# Shaping a nanobody against a BON domain protein

Our target was a BON domain-containing protein from Arthrobacter, possibly just one domain of it. The site was a mostly helical surface with a few loop residues, and the binder was a nanobody.

The target sequence: MTMSVDDHSAGAEGGRTAADPDSLEDLLRHAVRRAADCARLDLTVSEGVVVLSGVALRPEDKSRAGFACWCDPGVRAVYNNLTISPGPS

The starting nanobody: QVQLQESGGGLVQPGGSLRLSCIASGRTSSILIMGWFRQVPGKERTFVSGIDLRSGRTYYVNSVKGRFTISRDRAKNTVYLQMNSLKPEDTAVYYCAALPYNSDVFYWGQGTQVTVSS

The two are predicted to dock like this:
């Protein structure tokens, strides 16, 4: 079995470095920031359930942020409470 | 508002191949991401693969990388999952999923059974 990103609370991926003691929250925060533009991002994880809140810049950023979390095998559910900035258009 | 219809499941031997299809209808212009989840009895649905319909970017869970390929036919509002080198642990009900813009709620199909057994 292979994994694209190591899990967090259950331990490191096979190739995960000793300098990465991060929780699943940190891994998911990184994944969301790579996938979506958010003015503010609050992310918590408990028993595989992710809750996102804050402000996404565009509608697609909200959807991409939530989707990025689903791509991690440690995630069982995502509650995406991001609001969307009225922003310049 | 969006309806999803899967097809292509079945029984196959280990090492075999299957191609799943998912046709979207209804308000399809609102869909940003389409993809596949799978579910084994007694467990929750887990992510398999997805495609961002705007950027074309594809996503895979590690356990299927190199074996499964997601693709789309925009003209037919259809997403495909080509599954090669199938293993018994790939046995599951496969659900097509669609995620609209500005949404945290997937639309789901009714599922198609994939069984990998000798």
């Amino acid at each position: 079995m292979t994994m694209s990103v190591d899990d967090h609370s259950a331990g490191a991926e096979g190739g995960r470095t000793a300098a990465d003691p991060d929780s699943l929250e940190d891994l998911l925060r990184h994944a969301v920031r790579r996938a979506a533009d958010c003015a503010r991002l609050d992310l918590t994880v408990s028993e595989g359930v992710v809750v996102l809140s804050g402000v996404a810049l565009r509608p697609e950023d909200k959807s991409r942020a939530g989707f990025a979390c689903w791509c991690d095998p440690g995630v069982r559910a995502v509650y995406n409470n991001l609001t969307i900035s009225p922003g310049p258009s | 508002q969006v309806q999803l219809q899967e097809s292509g499941g079945g029984l196959v031997q280990p090492g075999g191949s299957l191609r799943l299809s998912c046709i979207a209808s209804g308000r399809t212009s609102s869909i940003l991401i389409m993809g596949w989840f799978r579910q084994v009895p007694g467990k929750e649905r887990t992510f398999v693969s997805g495609i961002d319909l705007r950027s074309g970017r594809t996503y895979y869970v590690n356990s299927v990388k190199g074996r499964f390929t997601i693709s789309r036919d925009r003209a037919k509002n259809t997403v495909y999952l080509q599954m090669n080198s199938l293993k018994p642990e790939d046995t599951a009900v496969y659900y097509c999923a669609a995620l609209p813009y500005n949404s945290d709620v997937f639309y789901w199909g009714q599922g198609t059974q994939v069984t990998v057994s000798s």

All structures and outcomes here were computed, so take them as plausible predictions that no experiment has checked. Numbering runs sequentially along each chain, not by an antibody scheme.

At the outset, binder Ile33, Phe37, Phe47, Tyr59 and Phe106 covered a hydrophobic patch formed by target Phe67, Trp70 and Cys71. The third binding loop, CDR3, ran past target Pro59, Glu60 and Ser63. Each round mutated the current lead, meaning the best binder so far.

## 1. Asp104→His

The predicted consequence of Asp104→His, in CDR3, was stronger binding. Aspartate had hydrogen-bonded to the backbone of target Asn80. Histidine gave up that bond but lay against both Asn80 and target Lys62, suggesting that the ring's broader contact was worth more. This became the current lead.

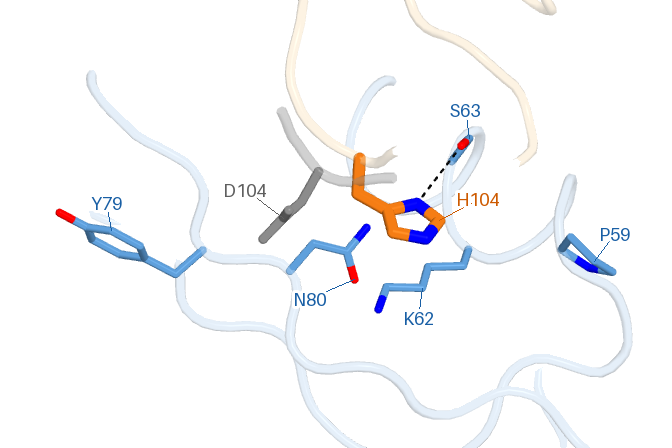
Asp104→His near target Lys62 and Asn80, with the old side chain gray, the new one orange and target residues blue. Throughout, dashed lines are the polar contacts of just the one model drawn; the discussion ignores those that don't recur across predictions.

## 2. His104→Asn

We come next to His104→Asn, for which modelled binding declined. The binder shifted, and asparagine recovered the backbone bond to target Asn80 while losing target Lys62. Apparently that bond could not replace the ring's packing.

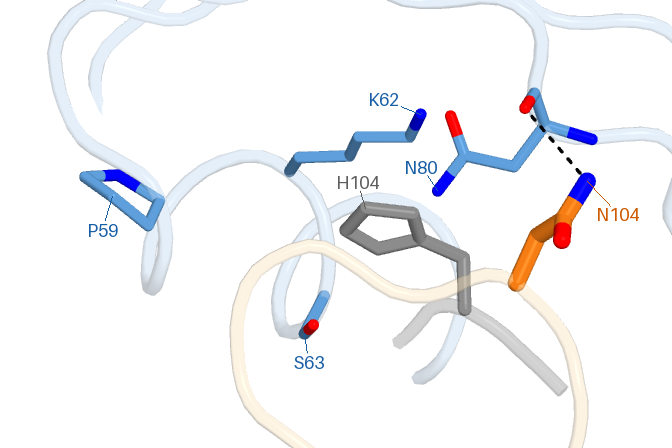
His104→Asn beside target Lys62 and Asn80.

## 3. Leu99→Val

With Leu99→Val, in CDR3, the computed interface was far worse than the current lead's. Leucine had rested on target Ser63, whereas the shorter valine only grazed it and target Phe67. Binder Phe47 and Tyr59 also lost contacts with the hydrophobic patch, so reach probably mattered here.

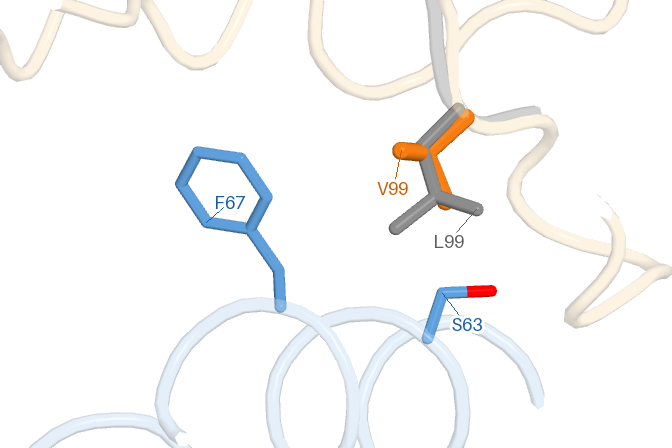
Leu99→Val with target Ser63 and Phe67.

## 4. Ile33→Leu/Tyr101→Gly

What Ile33→Leu/Tyr101→Gly produced was weaker predicted binding. In a shifted pose, the CDR1 leucine added target Ser63 to its contacts with Arg64 and Phe67. In CDR3, glycine replaced ring packing against target Glu60 with backbone hydrogen bonds. Losing the ring may have hurt, but this round could not separate the mutations.

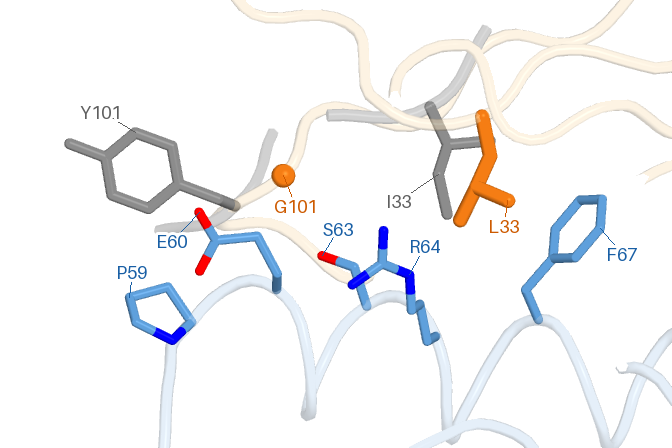
Ile33→Leu/Tyr101→Gly with target Glu60, Ser63, Arg64 and Phe67.

## 5. Leu32→Phe

The Leu32→Phe variant was expected to bind far less tightly than the current lead. This CDR1 leucine had nestled against target Glu60 and Arg64. With phenylalanine, the binder could not be placed reliably, so crowding by the larger ring is only a guess.

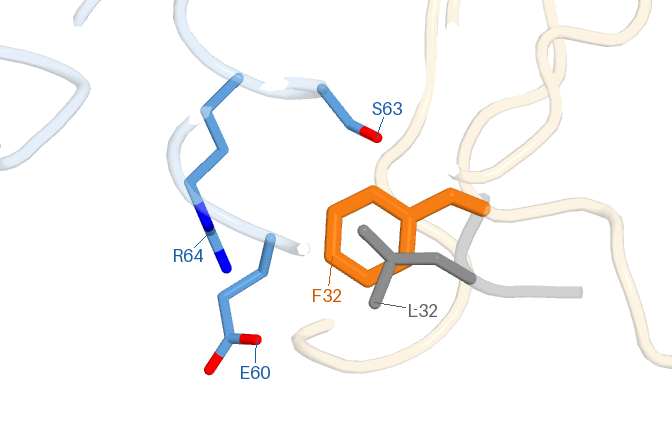
Leu32→Phe near target Glu60 and Arg64.

## 6. Leu32→Val

Leu32→Val weakened predicted binding. Valine still touched target Glu60 but no longer reached Arg64. With both a larger and a smaller side chain faring worse, leucine seemed well sized to span the two.

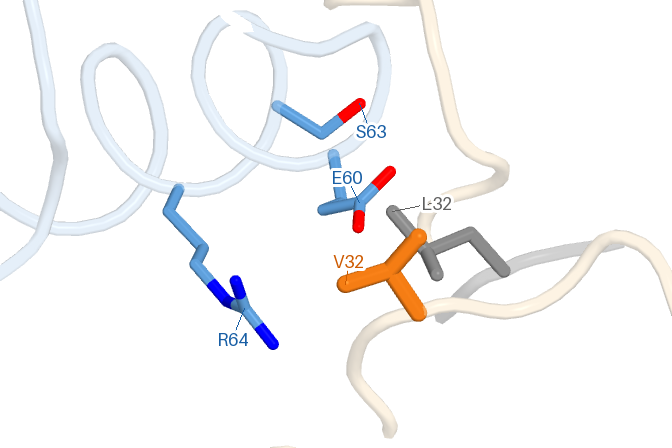
Leu32→Val near target Glu60 and Arg64.

## 7. Leu99→Asp

The next mutation was Leu99→Asp, and modelled binding fell sharply. Aspartate met target Phe67 instead of Ser63, and as the binder shifted, its Leu32 and Ile33 both lost target Arg64. A charge against a hydrophobic ring was probably a poor match.

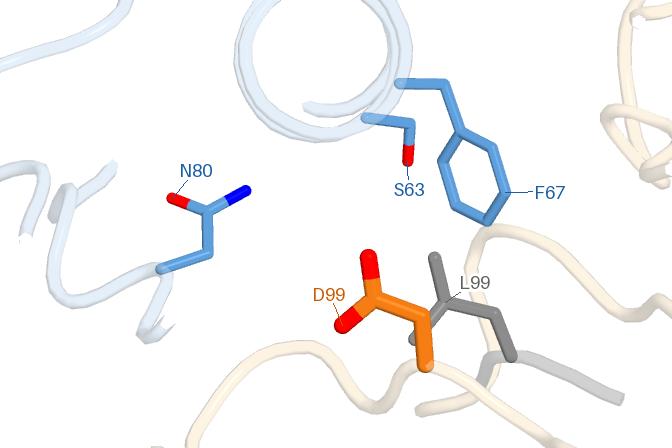
Leu99→Asp with target Ser63, Phe67 and Asn80.

## 8. His104→Ser

For His104→Ser, the computed interface was worse than the current lead's. Serine kept target Asn80 but, like aspartate and asparagine, missed Lys62. The pose also moved, bringing binder Arg57 near target Arg34, where the positive charges may have repelled each other.

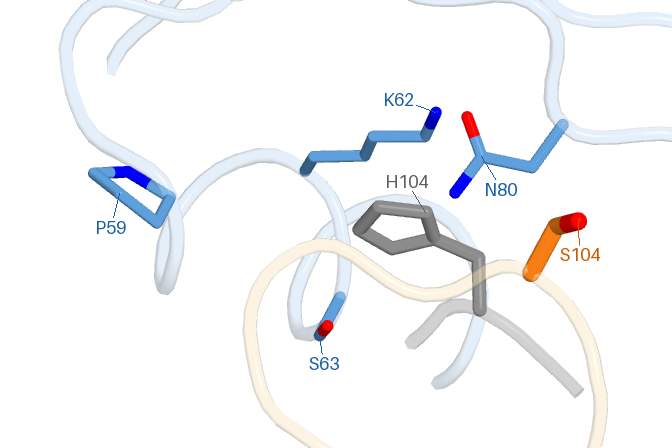
His104→Ser beside target Lys62 and Asn80.

## 9. Leu99→Asn/His104→Asp

Leu99→Asn/His104→Asp produced much weaker predicted binding. Asparagine exchanged packing against target Ser63 for a hydrogen bond, and aspartate lost target Lys62. In the altered pose, binder Phe106 also left target Phe67. Both mutations gave up packing, and either could have contributed.

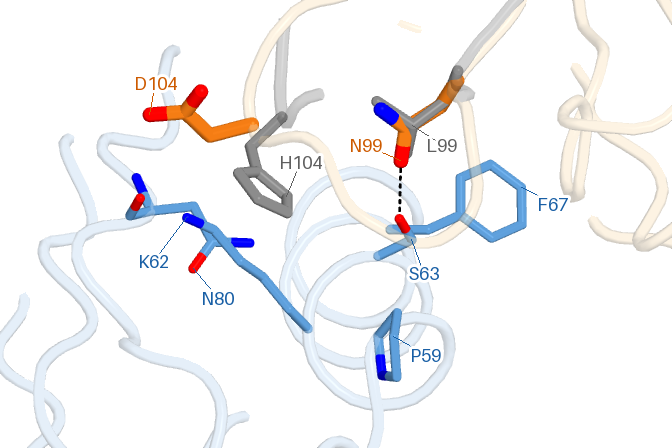
Leu99→Asn/His104→Asp with target Lys62, Ser63, Phe67 and Asn80.

## 10. Arg54→Lys

The Arg54→Lys variant, altered in CDR2, was expected to bind less tightly than the current lead. Notice that both residues formed a salt bridge with target Glu60. The pose shifted and CDR3 contacts rearranged, but nothing there clearly explained the decline.

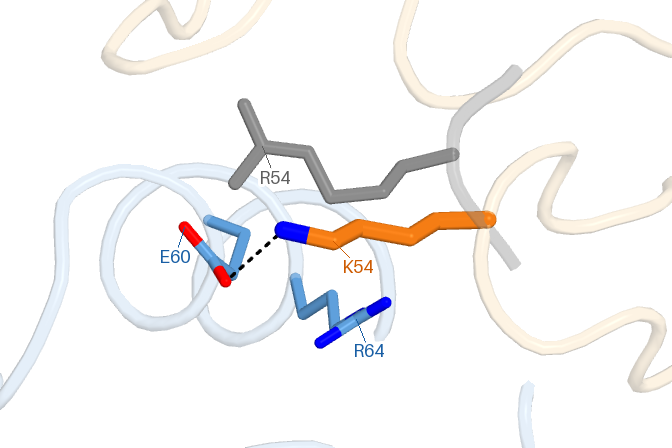
Arg54→Lys near target Glu60 and Arg64.

## 11. Ser103→Thr

The consequence of Ser103→Thr, in CDR3, was strengthened binding in the model. Serine's backbone had hydrogen-bonded to target Ser63, yet threonine made no consistent contact. Its neighbour His104 gained packing against target Pro59, so the branched side chain may have helped indirectly by shaping the loop. The mutation joined His104 in the current lead.

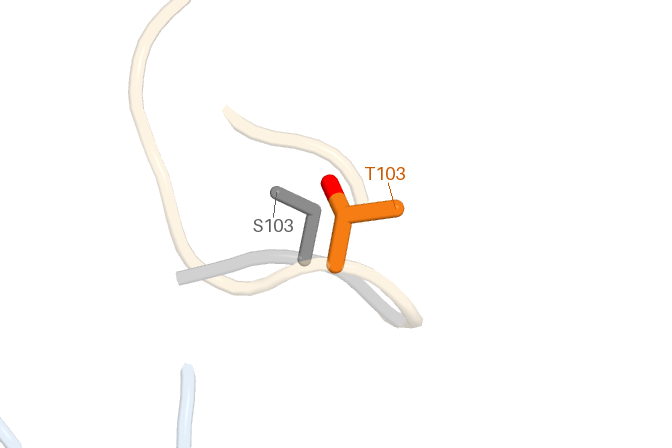
Ser103→Thr, with no target residue near enough to draw.

## 12. His104→Tyr

Then came His104→Tyr, and predicted binding declined. In the current lead, histidine touched target Pro59 and Lys62 and hydrogen-bonded to Ser63. Tyrosine leaned on Lys62 and Ser63 but lost Pro59 and the bond, suggesting that the smaller, nitrogen-bearing ring fitted better.

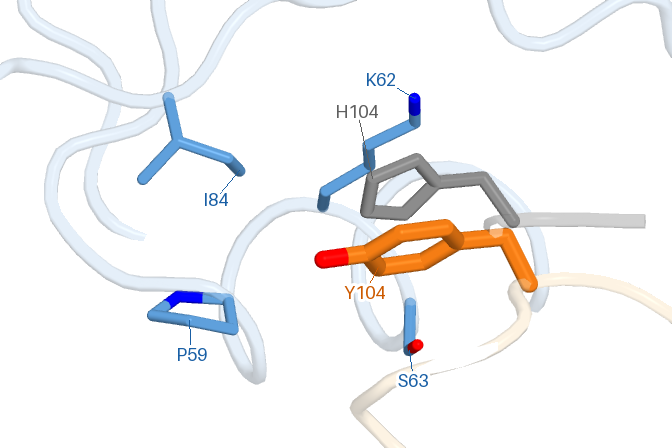
His104→Tyr with target Pro59, Lys62 and Ser63.

## 13. Leu99→Phe

The computed interface for Leu99→Phe was far worse than the current lead's. Phenylalanine left target Ser63 for Phe67 and Trp70. That sounds attractive for an aromatic ring, but the binder moved and lost contacts with target Pro59, Cys71 and Pro73, perhaps pushed aside by the extra bulk.

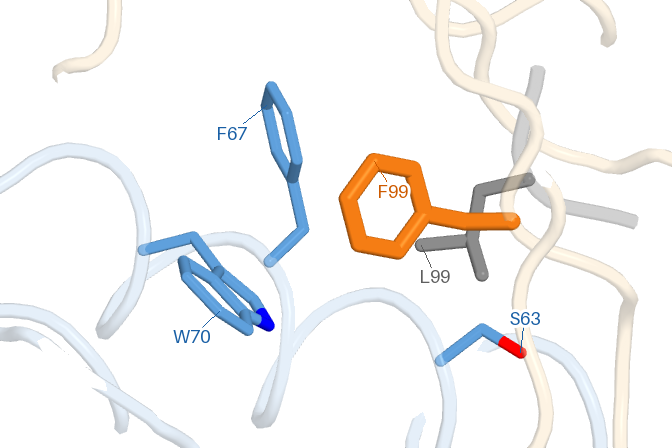
Leu99→Phe with target Ser63, Phe67 and Trp70.

## 14. Gly50→Glu/Leu99→Phe

What Gly50→Glu/Leu99→Phe gave was far weaker predicted binding. The CDR2 glycine had just brushed target Phe67, and leucine had sat against target Ser63, but the variant had no dependable pose. Since Leu99→Phe was already costly alone, glutamate's share remained unclear.

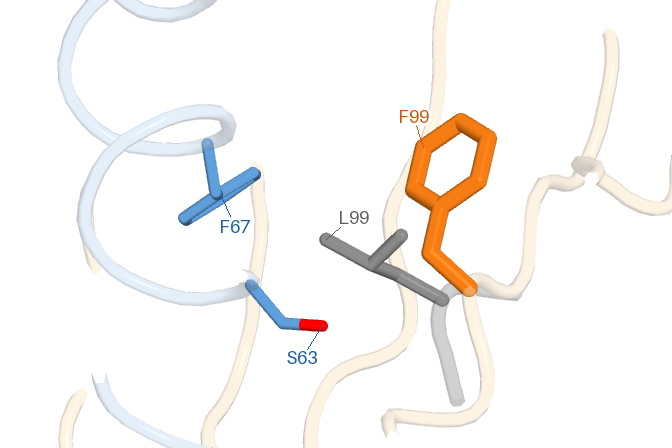
Leu99→Phe near target Ser63 and Phe67, with the variant overlaid on the earlier design's pose.

## 15. Tyr101→Trp

The Tyr101→Trp variant was expected to bind about as well as the current lead. The larger ring kept target Glu60 and extended to Pro59, without evident benefit, so the lead retained tyrosine.

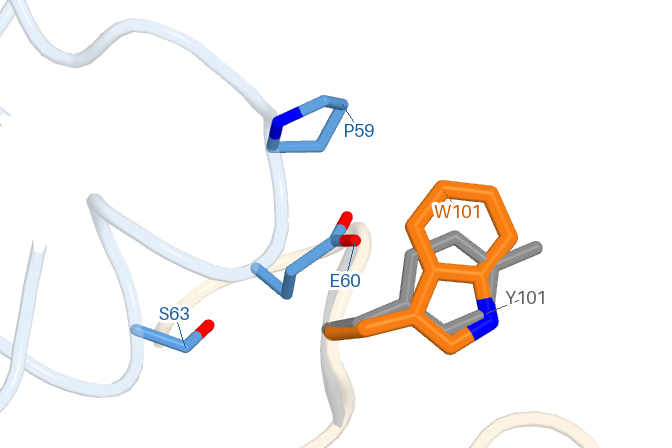
Tyr101→Trp beside target Pro59 and Glu60.

## 16. Ile33→Leu/Tyr101→Trp

Ile33→Leu/Tyr101→Trp strengthened predicted binding, and both mutations entered the current lead. Leucine added target Ser63, and tryptophan added target Pro59. As the pose adjusted, binder Arg54 settled against target Glu60, and binder Leu99 against target Phe67.

Recall that tryptophan alone changed little, so leucine made the difference in this setting. Yet the same leucine paired with Gly101 had fared worse, which suggests that a net gain needed a ring at binder position 101.

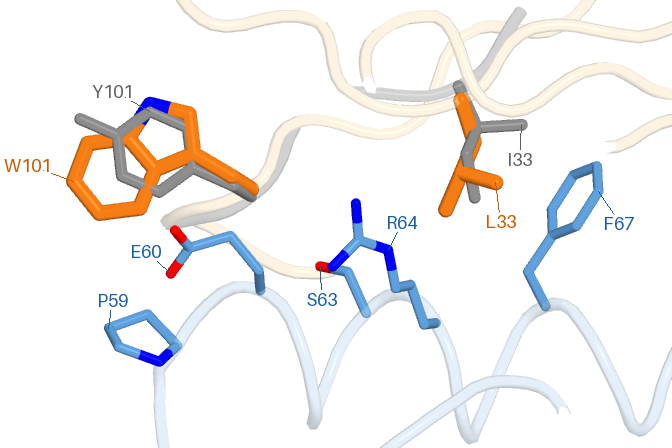
Ile33→Leu/Tyr101→Trp with target Pro59, Glu60, Ser63, Arg64 and Phe67.

## 17. Leu99→His

The binder next received Leu99→His, and modelled binding dropped steeply. Leucine had bridged target Ser63 and Phe67, while histidine left no trustworthy pose to inspect. Taken with the earlier substitutions, this suggested a need for both leucine's shape and its nonpolar character.

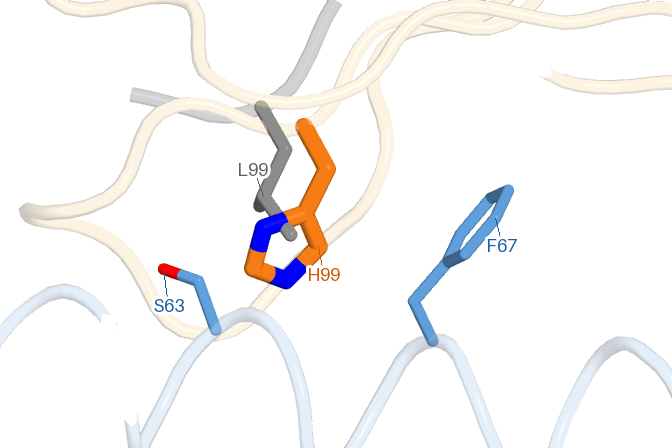
Leu99→His with target Ser63 and Phe67.

## 18. Arg54→Ile/Pro100→Asp

With Arg54→Ile/Pro100→Asp, the computed interface was much poorer than the current lead's. The pose shifted, and isoleucine, unable to form the salt bridge to target Glu60, only skimmed target Arg64. In CDR3, aspartate lost proline's backbone hydrogen bond to target Ser63. Either loss could have mattered.

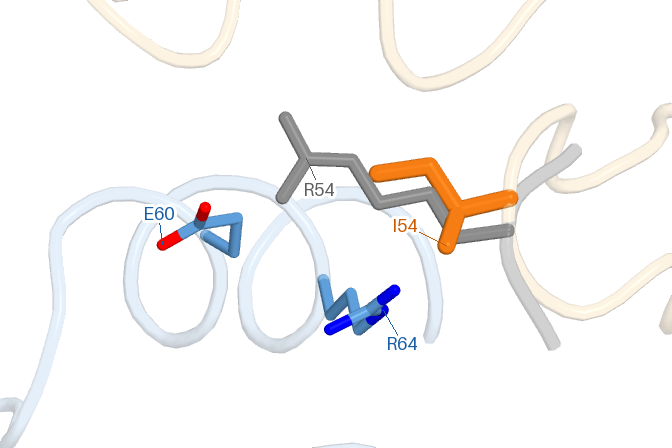
Arg54→Ile near target Glu60 and Arg64.

## 19. Leu32→Arg/Leu33→Trp

Leu32→Arg/Leu33→Trp produced far weaker binding in the model. Together the leucines had covered target Glu60, Ser63, Arg64 and Phe67. Their replacements may have been too bulky, but without a reliable pose no contacts could show why.

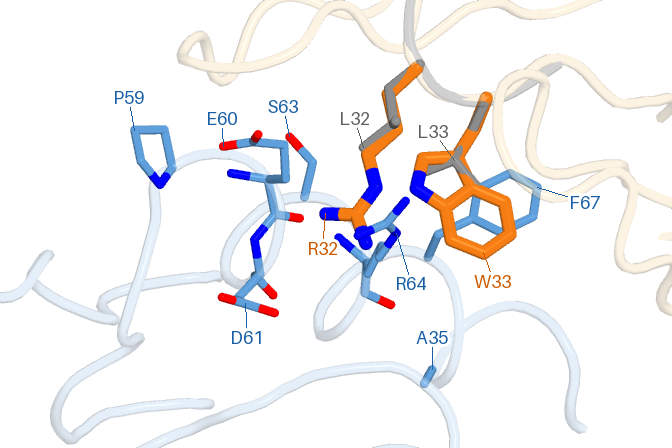
Leu32→Arg/Leu33→Trp overlaid on the earlier design's pose, near target Glu60, Ser63, Arg64 and Phe67.

## What this target wants from a binder

The best design came from round 16 and carried Ile33→Leu/Tyr101→Trp/Ser103→Thr/Asp104→His. Its interface was confidently modelled, and it was predicted to bind far better than the starting nanobody.

Its sequence: QVQLQESGGGLVQPGGSLRLSCIASGRTSSILLMGWFRQVPGKERTFVSGIDLRSGRTYYVNSVKGRFTISRDRAKNTVYLQMNSLKPEDTAVYYCAALPWNTHVFYWGQGTQVTVSS

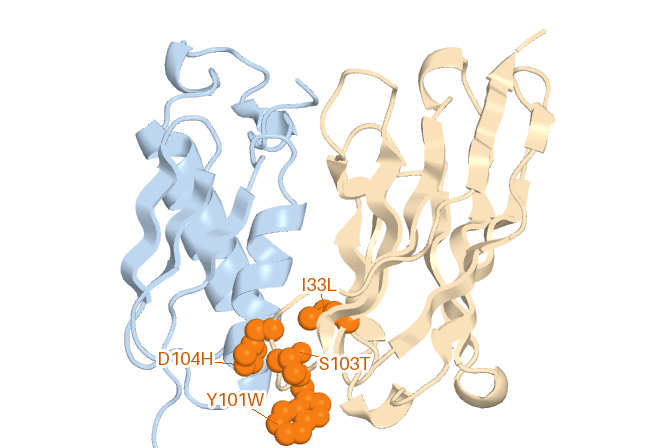
The whole final complex, with the target pale blue, the binder pale orange and side chains that differ from the start as orange spheres.

So what should you take away? The predictions favored leucines at binder positions 32, 33 and 99, lying along the target helix from Glu60 to Phe67. Beside them, binder Phe37, Phe47, Tyr59 and Phe106 covered the hydrophobic patch, while binder Glu44 and Asp52 formed salt bridges with target Arg76 and Arg64, respectively. Those aromatic and acidic positions were never varied.

Around target Pro59, Glu60 and Lys62, the predictions favored a binder with an aromatic ring at 101, histidine at 104 and arginine over lysine at 54. They also preferred threonine at 103, apparently for an indirect effect, and the best design kept the backbone bond from Pro100 to target Ser63.

They argued against resizing binder Leu32, trading packing for a hydrogen bond, and above all making binder position 99 shorter, polar, charged or aromatic.